The antibody Fv covered a patch of a putative pterin-4-alpha-carbinolamine dehydratase made up of strands, their adjoining loops, the edge of a helix and the end of the chain. Lysines and arginines lay across this surface, interspersed with aromatic and small polar side chains.

Target sequence: MNDKLSGAARTEALDKLQAAGWSMVEGRDAISKLFKFKDFTRAFGWMTQAAIAAEKMNHHPEWSNTYNRVEVTLTSHDAEGLTDRDVKLAGIMDGLA

Starting design: VH: EVQLVESGGGLVQPGGSLRLSCAASGFTFSSYDMNWVRQAPGKGLEWVGEILTKSRRGTTHYAESVKGRFTISRDDSKNSLYLQMNSLKTEDTAVYYCARGDFGDTPQTEEELSYQPWGQGTTVTVSS VL: DIVMTQTPLSLSVTPGQPASISCKSSQSLEVLGDDPFLNWVLQKPGQSPQRLIYEGSNRASGVPDRFSGSGSGTDFTLKISRVEAEDVGVYYCMQNMQIWTFGQGTKLEIK

Computed backbone of the complex, before any changes:
Amino acid sequence: MNDKLSGAARTEALDKLQAAGWSMVEGRDAISKLFKFKDFTRAFGWMTQAAIAAEKMNHHPEWSNTYNRVEVTLTSHDAEGLTDRDVKLAGIMDGLA
Amino acid sequence: EVQLVESGGGLVQPGGSLRLSCAASGFTFSSYDMNWVRQAPGKGLEWVGEILTKSRRGTTHYAESVKGRFTISRDDSKNSLYLQMNSLKTEDTAVYYCARGDFGDTPQTEEELSYQPWGQGTTVTVSS
Amino acid sequence: DIVMTQTPLSLSVTPGQPASISCKSSQSLEVLGDDPFLNWVLQKPGQSPQRLIYEGSNRASGVPDRFSGSGSGTDFTLKISRVEAEDVGVYYCMQNMQIWTFGQGTKLEIK
């Protein structure tokens, strides 16, 4: 049901995520990325679109916003690590930017 | 007039430490992210790191080449930015500049966006 | 990190002639269709760097209109319509979308 990414599938997913600007969080099986926008309105608008997608997936980010910056951390708490859901939401977030 | 003035450079042996300062004036220092950039002799510009405003918890980011060895801090009451450099290597030899970030706590005017203040630099030489 | 690649690395130009410098980024510098996070910086001999162009095409205050920036996505160009003696120095493209990264620099000299 909530399988952690492992093996070749994990390596392939992490390589793609790193190329898109995601990095591993030190001490957690989680990925993070800083999204920077021109101003608050753009950052919040992007967050609104990302939140709608997250709700449709029933998979939600750990994130914070300060003015034009949104720091995002993705992990699957039920699996205590990265799953396909994290990869999918990361791709949606990148596509919306 | 916006000014940034670096100080604290000098000659130091490999493995040593040095602390650089950057004194800011002419703008609301506490409202801006700040950066350190260096330039080795005869080389291009290399970003060293940044520190965000305190409203964004003073978060710092570093270039991989200095991570774990350098620490950026700020003292908003003194309008000052600092770079603590430990475990210095010969490849850290450079002129070190401080520069105001392009973003901060508030939207900036076009006049502010068109001007990116840099200091005049302070020279660090790491050699035996 | 976003890699910035400049060409050429040096230019030797007769005064009054045009010059053109290319900058390519490893990732798009556009977010939400806004102006790109691309800057051009000039370092004149013995001086600190100074901003020439921000957001891809906007001239910084005091920069002559013979300087122009253009481009989008990953491909950017700085043009000088007529080079003058005061234009000598090293030109860097720089992105501020994430942590700052710079191109290698293009040294402009008068022939």
């Amino acid at each position: 049901m909530n399988d952690k990414l492992s093996g070749a599938a994990r390596t392939e997913a992490l390589d793609k995520l790193q190329a898109a600007g995601w990095s591993m969080v030190e001490g957690r099986d989680a990925i993070s990325k800083l999204f920077k926008f021109k101003d608050f309105t753009r950052a919040f608008g992007w967050m609104t679109q990302a939140a709608i997608a997250a709700e449709k997936m029933n998979h939600h980010p750990e994130w914070s916003n300060t003015y034009n910056r949104v720091e995002v951390t993705l992990t699957s708490h039920d699996a205590e690590g990265l799953t396909d859901r994290d990869v999918k939401l990361a791709g949606i977030m990148d596509g919306l930017a | 007039e916006v000014q940034l003035v670096e100080s604290g450079g000098g000659l130091v042996q490999p493995g040593g430490s040095l602390r650089l300062s950057c004194a800011a004036s002419g703008f609301t220092f506490s409202s801006y992210d700040m950066n350190w950039v260096r330039q080795a002799p005869g080389k291009g510009l290399e970003w060293v790191g940044e520190i965000l405003t305190k409203s964004r918890r003073g978060t710092t980011h570093y270039a991989e080449s200095v991570k774990g060895r350098f620490t950026i801090s700020r003292d908003d009451s003194k309008n000052s930015l600092y770079l603590q450099m430990n475990s210095l290597k010969t490849e850290d030899t450079a002129v070190y500049y401080c520069a105001r970030g392009d973003f901060g706590d508030t939207p900036q005017t076009e006049e502010e966006l068109s001007y990116q203040p840099w200091g005049q630099g302070t020279t660090v030489t790491v050699s035996s | 990190d976003i890699v910035m690649t400049q060409t050429p690395l040096s230019l030797s130009v007769t005064p009054g002639q045009p010059a053109s410098i290319s900058c390519k980024s490893s990732q798009s510098l556009e977010v939400l269709g806004d102006d790109p996070f691309l800057n051009w910086v000039l370092q004149k001999p013995g001086q600190s760097p100074q901003r020439l162009i921000y957001e891809g095409s906007n001239r910084a205050s005091g920069v002559p209109d013979r300087f122009s920036g253009s481009g989008s996505g990953t491909d950017f160009t700085l043009k000088i319509s007529r080079v003058e003696a005061e234009d000598v120095g090293v030109y860097y493209c720089m992105q501020n979308m994430q942590i700052w990264t710079f191109g290698q620099g293009t040294k402009l000299e008068i022939k």

All structures and all effects on binding described here were computed, and none was measured. Binder residues carry the prefix H: for the heavy chain or L: for the light chain, and target residues carry no prefix. Numbering runs sequentially along each chain and follows no antibody scheme. Each mutant was made from the incumbent, the best design up to that point, and compared with it.

In the starting model, CDR-L1 lay over target Lys36, Phe37, Lys38, Arg42 and Ala97. The heavy chain covered Thr66 through Arg69, with H:Asp33 and H:Glu50 forming salt bridges to Arg69.

The first mutant changed L:leucine 32 to glycine: a worse binder, by prediction. In CDR-L1, the leucine had rested against target Phe37, Arg42 and Ala97. With glycine, the antibody could not be placed reliably on the target, so no new contacts could be read. Glycine removes the whole nonpolar side chain and frees the backbone, and either effect could have unsettled the loop.

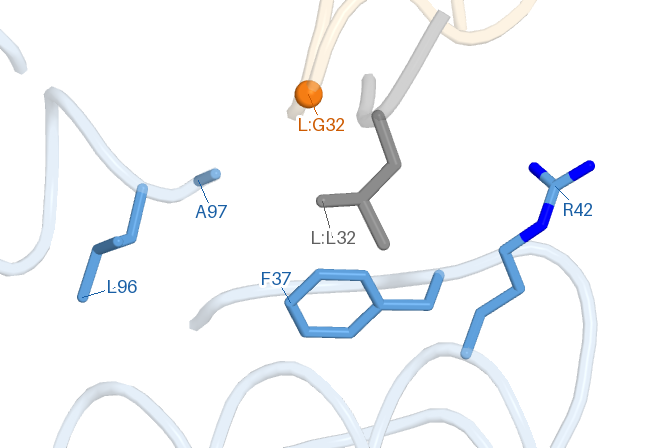
L:leucine 32 to glycine beside target Phe37, Arg42, Leu96 and Ala97, with the old side chain in gray, the new residue in orange and the target residues in blue. These views use one predicted model apiece and draw its polar contacts as dashes; the text counts only contacts that most of the models share.

Relative to the incumbent, L:glutamate 55 to tyrosine gave a roughly equivalent predicted binder. The CDR-L2 glutamate had formed a salt bridge with target Lys38, and the tyrosine lay against that lysine instead. Meanwhile L:Asp35 traded its backbone hydrogen bond to Lys38 for a salt bridge. The lysine thus kept an acidic partner, which may explain why little changed. The mutation was not kept.

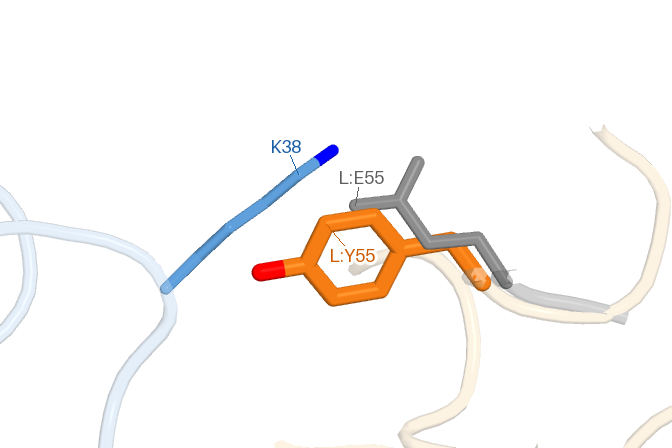
L:glutamate 55 to tyrosine, shown with target Lys38.

Put simply, L:phenylalanine 37 to aspartate was predicted to make the antibody stick less tightly. This CDR-L1 ring had spanned target Lys36, Phe37 and Lys38, and the mutant had no dependable bound arrangement. An acid might look suited to a site flanked by lysines, but their long hydrocarbon stems also offer nonpolar surface. A broad ring probably covered those stems and the target phenylalanine in a way that a short, charged side chain could not.

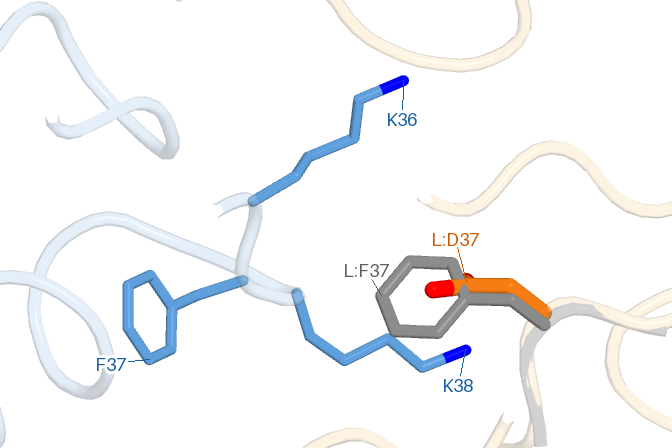
L:phenylalanine 37 to aspartate, laid onto the earlier design's pose beside target Lys36, Phe37 and Lys38.

Changing L:aspartate 34 to asparagine left the antibody binding less tightly in the model. The aspartate, also in CDR-L1, had touched target Lys38 and Arg42 and formed a salt bridge with the latter. The mutant complex was too uncertain to inspect. Since asparagine has nearly the same size and shape but no charge, the likeliest reading was that this basic corner of the target needed a carboxylate.

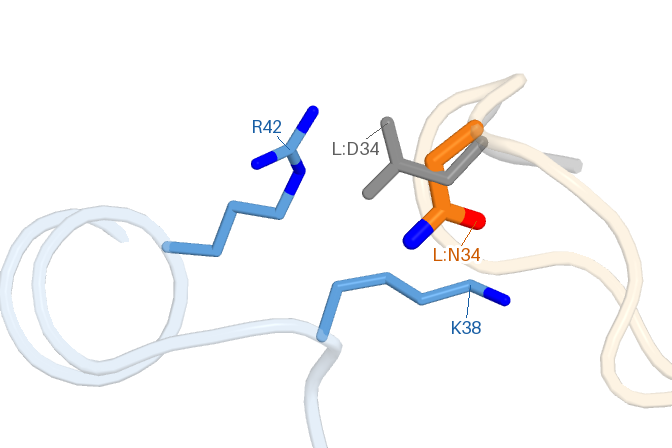
L:aspartate 34 to asparagine, superimposed on the earlier design's pose with target Lys38 and Arg42.

The next mutant paired H:aspartate 33 to tyrosine with L:leucine 32 to isoleucine: weaker computed binding. The CDR-H1 aspartate had been salt-bridged to target Arg69, while the leucine had fitted against Phe37, Arg42 and Ala97. No trustworthy placement emerged for the pair. Tyrosine replaces a charge with bulk, and isoleucine moves a branch closer to the backbone, so either could have disturbed its site.

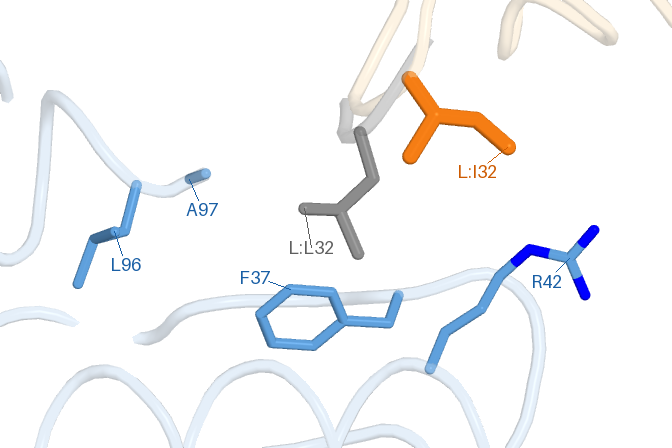
L:leucine 32 to isoleucine, laid onto the earlier design's pose near target Phe37, Arg42, Leu96 and Ala97.

Against the incumbent, L:valine 31 to tyrosine made a poorer predicted binder. The CDR-L1 valine had nestled against target Phe37 and Ala97, sharing them with L:Leu32. With tyrosine, the antibody's position became uncertain. A space that suited a compact nonpolar side chain may have been too small for a phenol ring, although no clash could be confirmed.

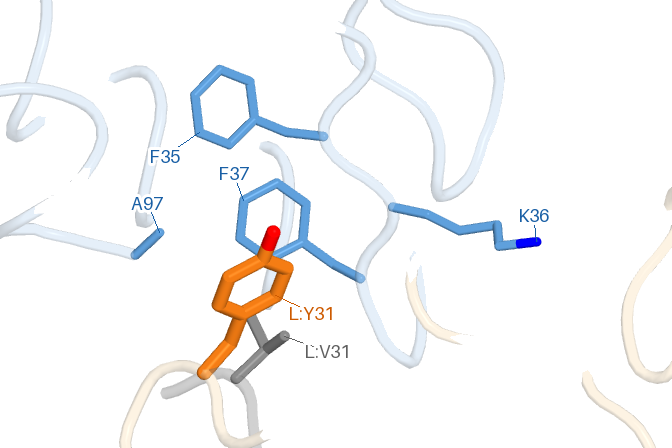
L:valine 31 to tyrosine, with target Phe35, Lys36, Phe37 and Ala97.

With H:aspartate 33 to glutamine and H:arginine 56 to histidine together, the antibody was expected to stick about as before. The glutamine gave up the salt bridge to target Arg69 and only grazed it. In CDR-H2, the histidine kept the arginine's contact with Thr66 without holding a like charge near Arg69. Elsewhere, H:Phe103 lost contact with Asn68, and L:Phe37 with Lys38. A lost attraction and a relieved repulsion may have cancelled, but the pairing left that unproven. Neither mutation was retained.

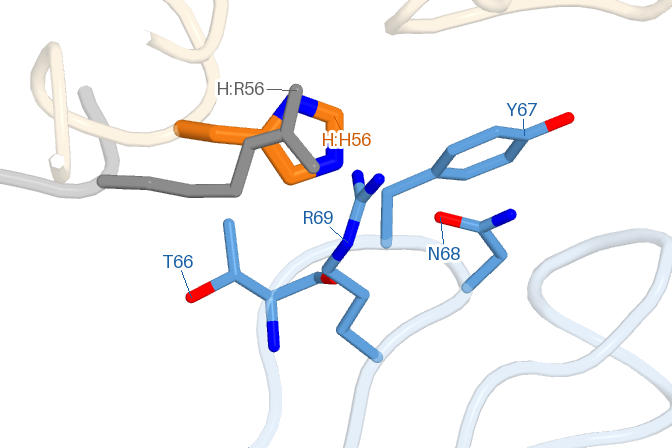
H:arginine 56 to histidine, with target Thr66, Tyr67, Asn68 and Arg69.

Mutating H:leucine 52 to isoleucine left modelled binding about as tight as the incumbent's. The CDR-H2 leucine had leaned on target Arg69, which the isoleucine scarcely reached. At Lys36, a backbone hydrogen bond from L:Gln98 appeared and the packing from L:Phe37 disappeared. These shifts apparently amounted to little, and the starting design remained the incumbent.

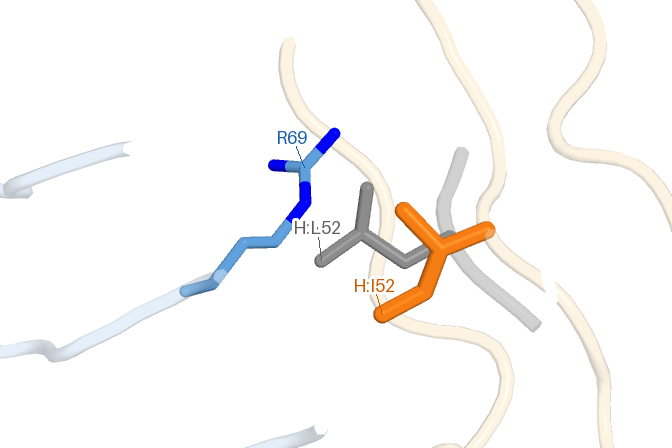
H:leucine 52 to isoleucine beside target Arg69.

Next came H:glycine 104 to threonine with L:leucine 32 to isoleucine: a worse binder in the prediction. The CDR-H3 glycine had only brushed target Tyr67, whereas the leucine had sat against Phe37, Arg42 and Ala97. The mutant yielded no reliable complex. Both mutants containing L:Ile32 had now fared worse, which cast suspicion on it. It was never tested alone, however, and threonine could also have strained a backbone shape that glycine allowed.

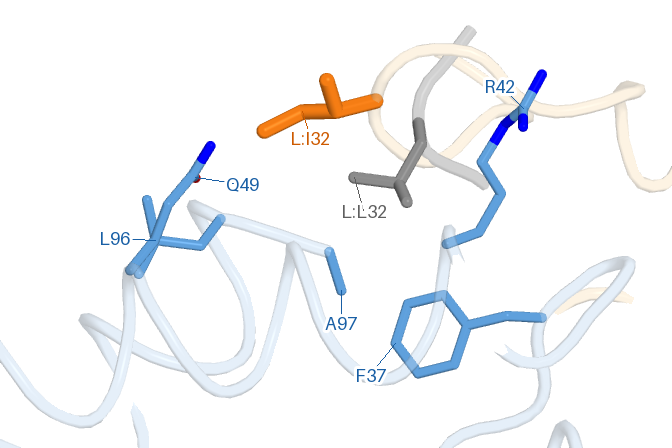
L:leucine 32 to isoleucine among target Phe37, Arg42, Gln49, Leu96 and Ala97.

Compared with the incumbent, H:threonine 106 to glycine produced a better predicted binder. This CDR-H3 position made only glancing contact with target Tyr67 before and after, so its own contacts did not explain the gain. Elsewhere, H:Asp102 formed a salt bridge with Lys36 and H:Arg56 a hydrogen bond with Asn68, while H:Phe103 came away from Asn68. Glycine may have let the loop settle so that its neighbors were better placed. This mutant became the incumbent.

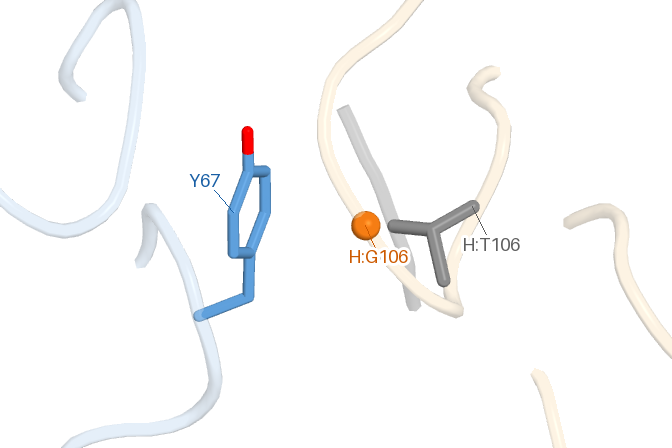
H:threonine 106 to glycine, shown with target Tyr67.

Taken together, L:glutamate 55 to asparagine and L:methionine 97 to leucine were predicted to make the antibody stick more tightly. The asparagine lost the salt bridge to target Lys38 and found no consistent contact in its place. In CDR-L3, the leucine hardly touched Lys36, much like the methionine before it. The contacts did not account for the improvement, and neither mutation could be credited alone, though the L:Glu55 salt bridge again looked dispensable. Both were carried forward.

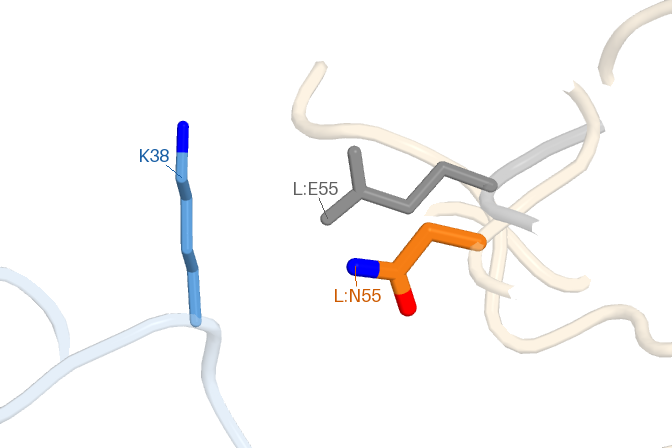
L:glutamate 55 to asparagine, shown with target Lys38.

Changing H:arginine 56 to leucine left the antibody binding far more tightly in the model. In the incumbent, this arginine had formed a salt bridge with target Glu71, but it had also pressed against the positively charged Arg69. Leucine packed against Ser64, Arg69 and Glu71, and more of CDR-H2 engaged around it. H:Leu52 met Leu34, H:Thr53 hydrogen-bonded to Arg69, and H:Ser55 hydrogen-bonded to Thr66.

The gain came despite the loss of the salt bridges to Glu71 and between H:Asp102 and Lys36. Replacing a repelling charge with nonpolar surface probably let the loop lie snugly on the target's strands. Histidine had also removed the like charge, with no net benefit, but it is more polar and had been tested alongside the loss of H:Asp33. The leucine mutant became the incumbent.

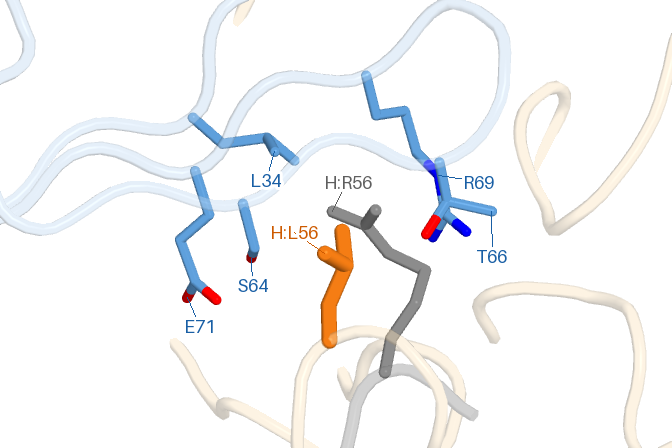
H:arginine 56 to leucine, with target Leu34, Ser64, Thr66, Arg69 and Glu71.

The following mutant combined H:phenylalanine 103 to tyrosine with L:asparagine 96 to aspartate: weaker predicted binding. The CDR-H3 phenylalanine had contacted target Lys36, Asn68 and Arg69, of which the tyrosine kept only Asn68. In CDR-L3, the aspartate preserved the backbone hydrogen bond to Lys36. Added packing of H:Leu56 on Thr66, L:Asp34 on Arg42 and L:Phe37 on Lys38 did not compensate. The hydroxyl may have displaced the ring, but a cost from the new acid could not be excluded. Both mutations were dropped.

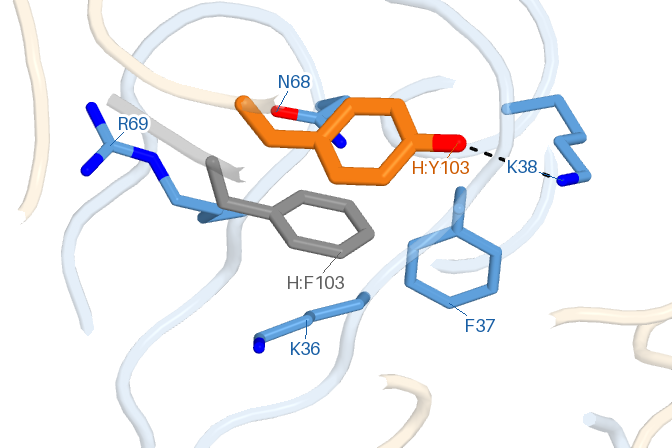
H:phenylalanine 103 to tyrosine, with target Lys36, Phe37, Lys38, Asn68 and Arg69.

Relative to the incumbent, L:isoleucine 99 to glycine gave a binder of similar computed strength. The CDR-L3 isoleucine had made no lasting contact with the target, and the glycine merely skimmed Lys36. H:His61 gained contact with Leu34, while the backbone hydrogen bond from L:Gln98 to Lys36, present in this incumbent, was lost. The side chain seemed to contribute little to the interface, and the incumbent stood.

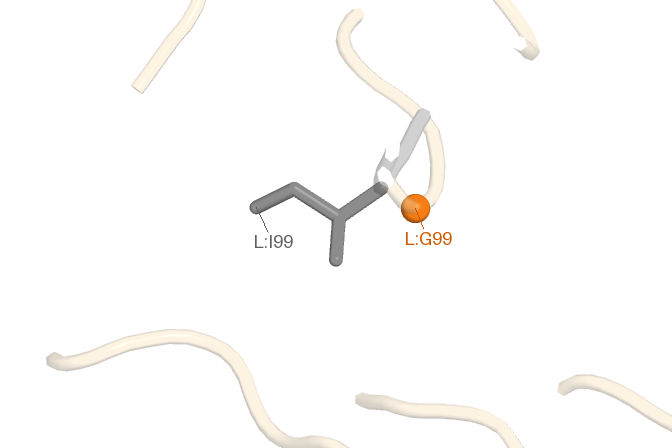
L:isoleucine 99 to glycine, with no target residue near enough to be drawn.

With L:aspartate 34 to glutamate and L:asparagine 96 to arginine, the antibody was predicted to stick much as before. The aspartate had touched target Lys38 and formed a salt bridge with Arg42, and the longer glutamate packed against and bridged to both. The arginine kept the backbone hydrogen bond to Lys36. Retaining an acid at L:34 appeared compatible with the site, although any benefit from its extra reach might have been offset by the new positive charge at L:96. The pair was not adopted.

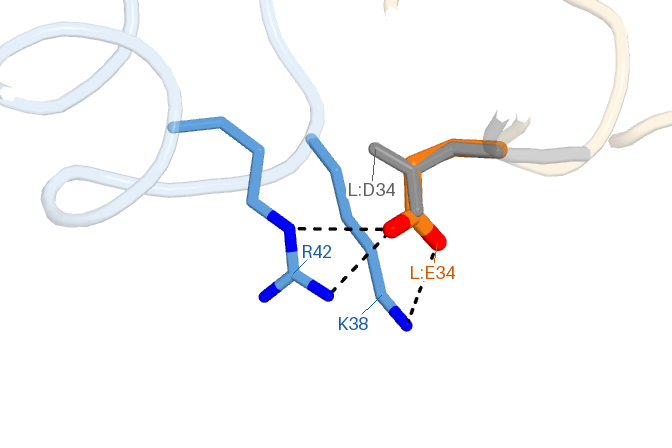
L:aspartate 34 to glutamate beside target Lys38 and Arg42.

The best design overall carried H:threonine 106 to glycine, L:glutamate 55 to asparagine, L:methionine 97 to leucine and H:arginine 56 to leucine. It was predicted to bind far better than the start, and its interface was modelled with confidence.

Final design: VH: EVQLVESGGGLVQPGGSLRLSCAASGFTFSSYDMNWVRQAPGKGLEWVGEILTKSLRGTTHYAESVKGRFTISRDDSKNSLYLQMNSLKTEDTAVYYCARGDFGDGPQTEEELSYQPWGQGTTVTVSS VL: DIVMTQTPLSLSVTPGQPASISCKSSQSLEVLGDDPFLNWVLQKPGQSPQRLIYNGSNRASGVPDRFSGSGSGTDFTLKISRVEAEDVGVYYCMQNLQIWTFGQGTKLEIK

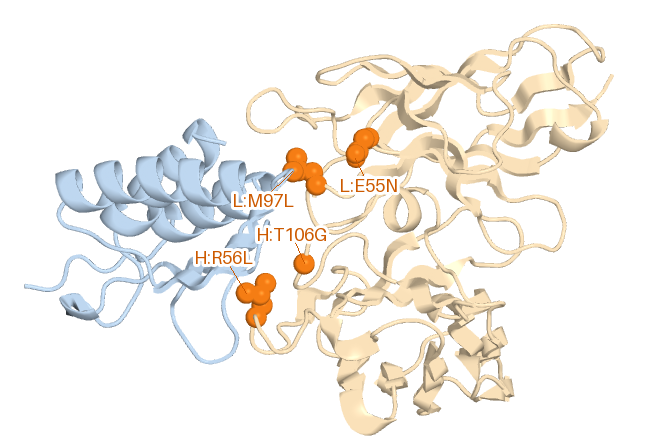
The whole final complex, with the target in pale blue, the binder in pale orange and the side chains that differ from the start as orange spheres.

On the light chain, the predictions favored a closely fitted CDR-L1 over target Lys36, Phe37, Lys38, Arg42 and Ala97. That meant a compact nonpolar residue at L:31, leucine at L:32, an aromatic ring at L:37 and an acid at L:34 facing Arg42. The acid at L:55 and the side chain at L:99 were dispensable, and L:96 held Lys36 through a backbone hydrogen bond with every side chain tried.

On the heavy chain, the predictions favored surrounding target Arg69 with acids, hydrogen-bonding groups and nonpolar surface. In the final model, H:Asp33 and H:Asp105 supplied the charge, H:Thr53, H:Ser55 and the backbone of H:Gly104 the hydrogen bonds, and H:Leu56 and H:Phe103 the packing. Glycine was preferred to threonine at H:106, probably for the freedom it gave the loop. The changes to avoid, by these predictions, were stripping or enlarging the nonpolar side chains of CDR-L1, trading its ring for an acid, neutralizing L:34, and placing a positive charge at H:56 beside Arg69.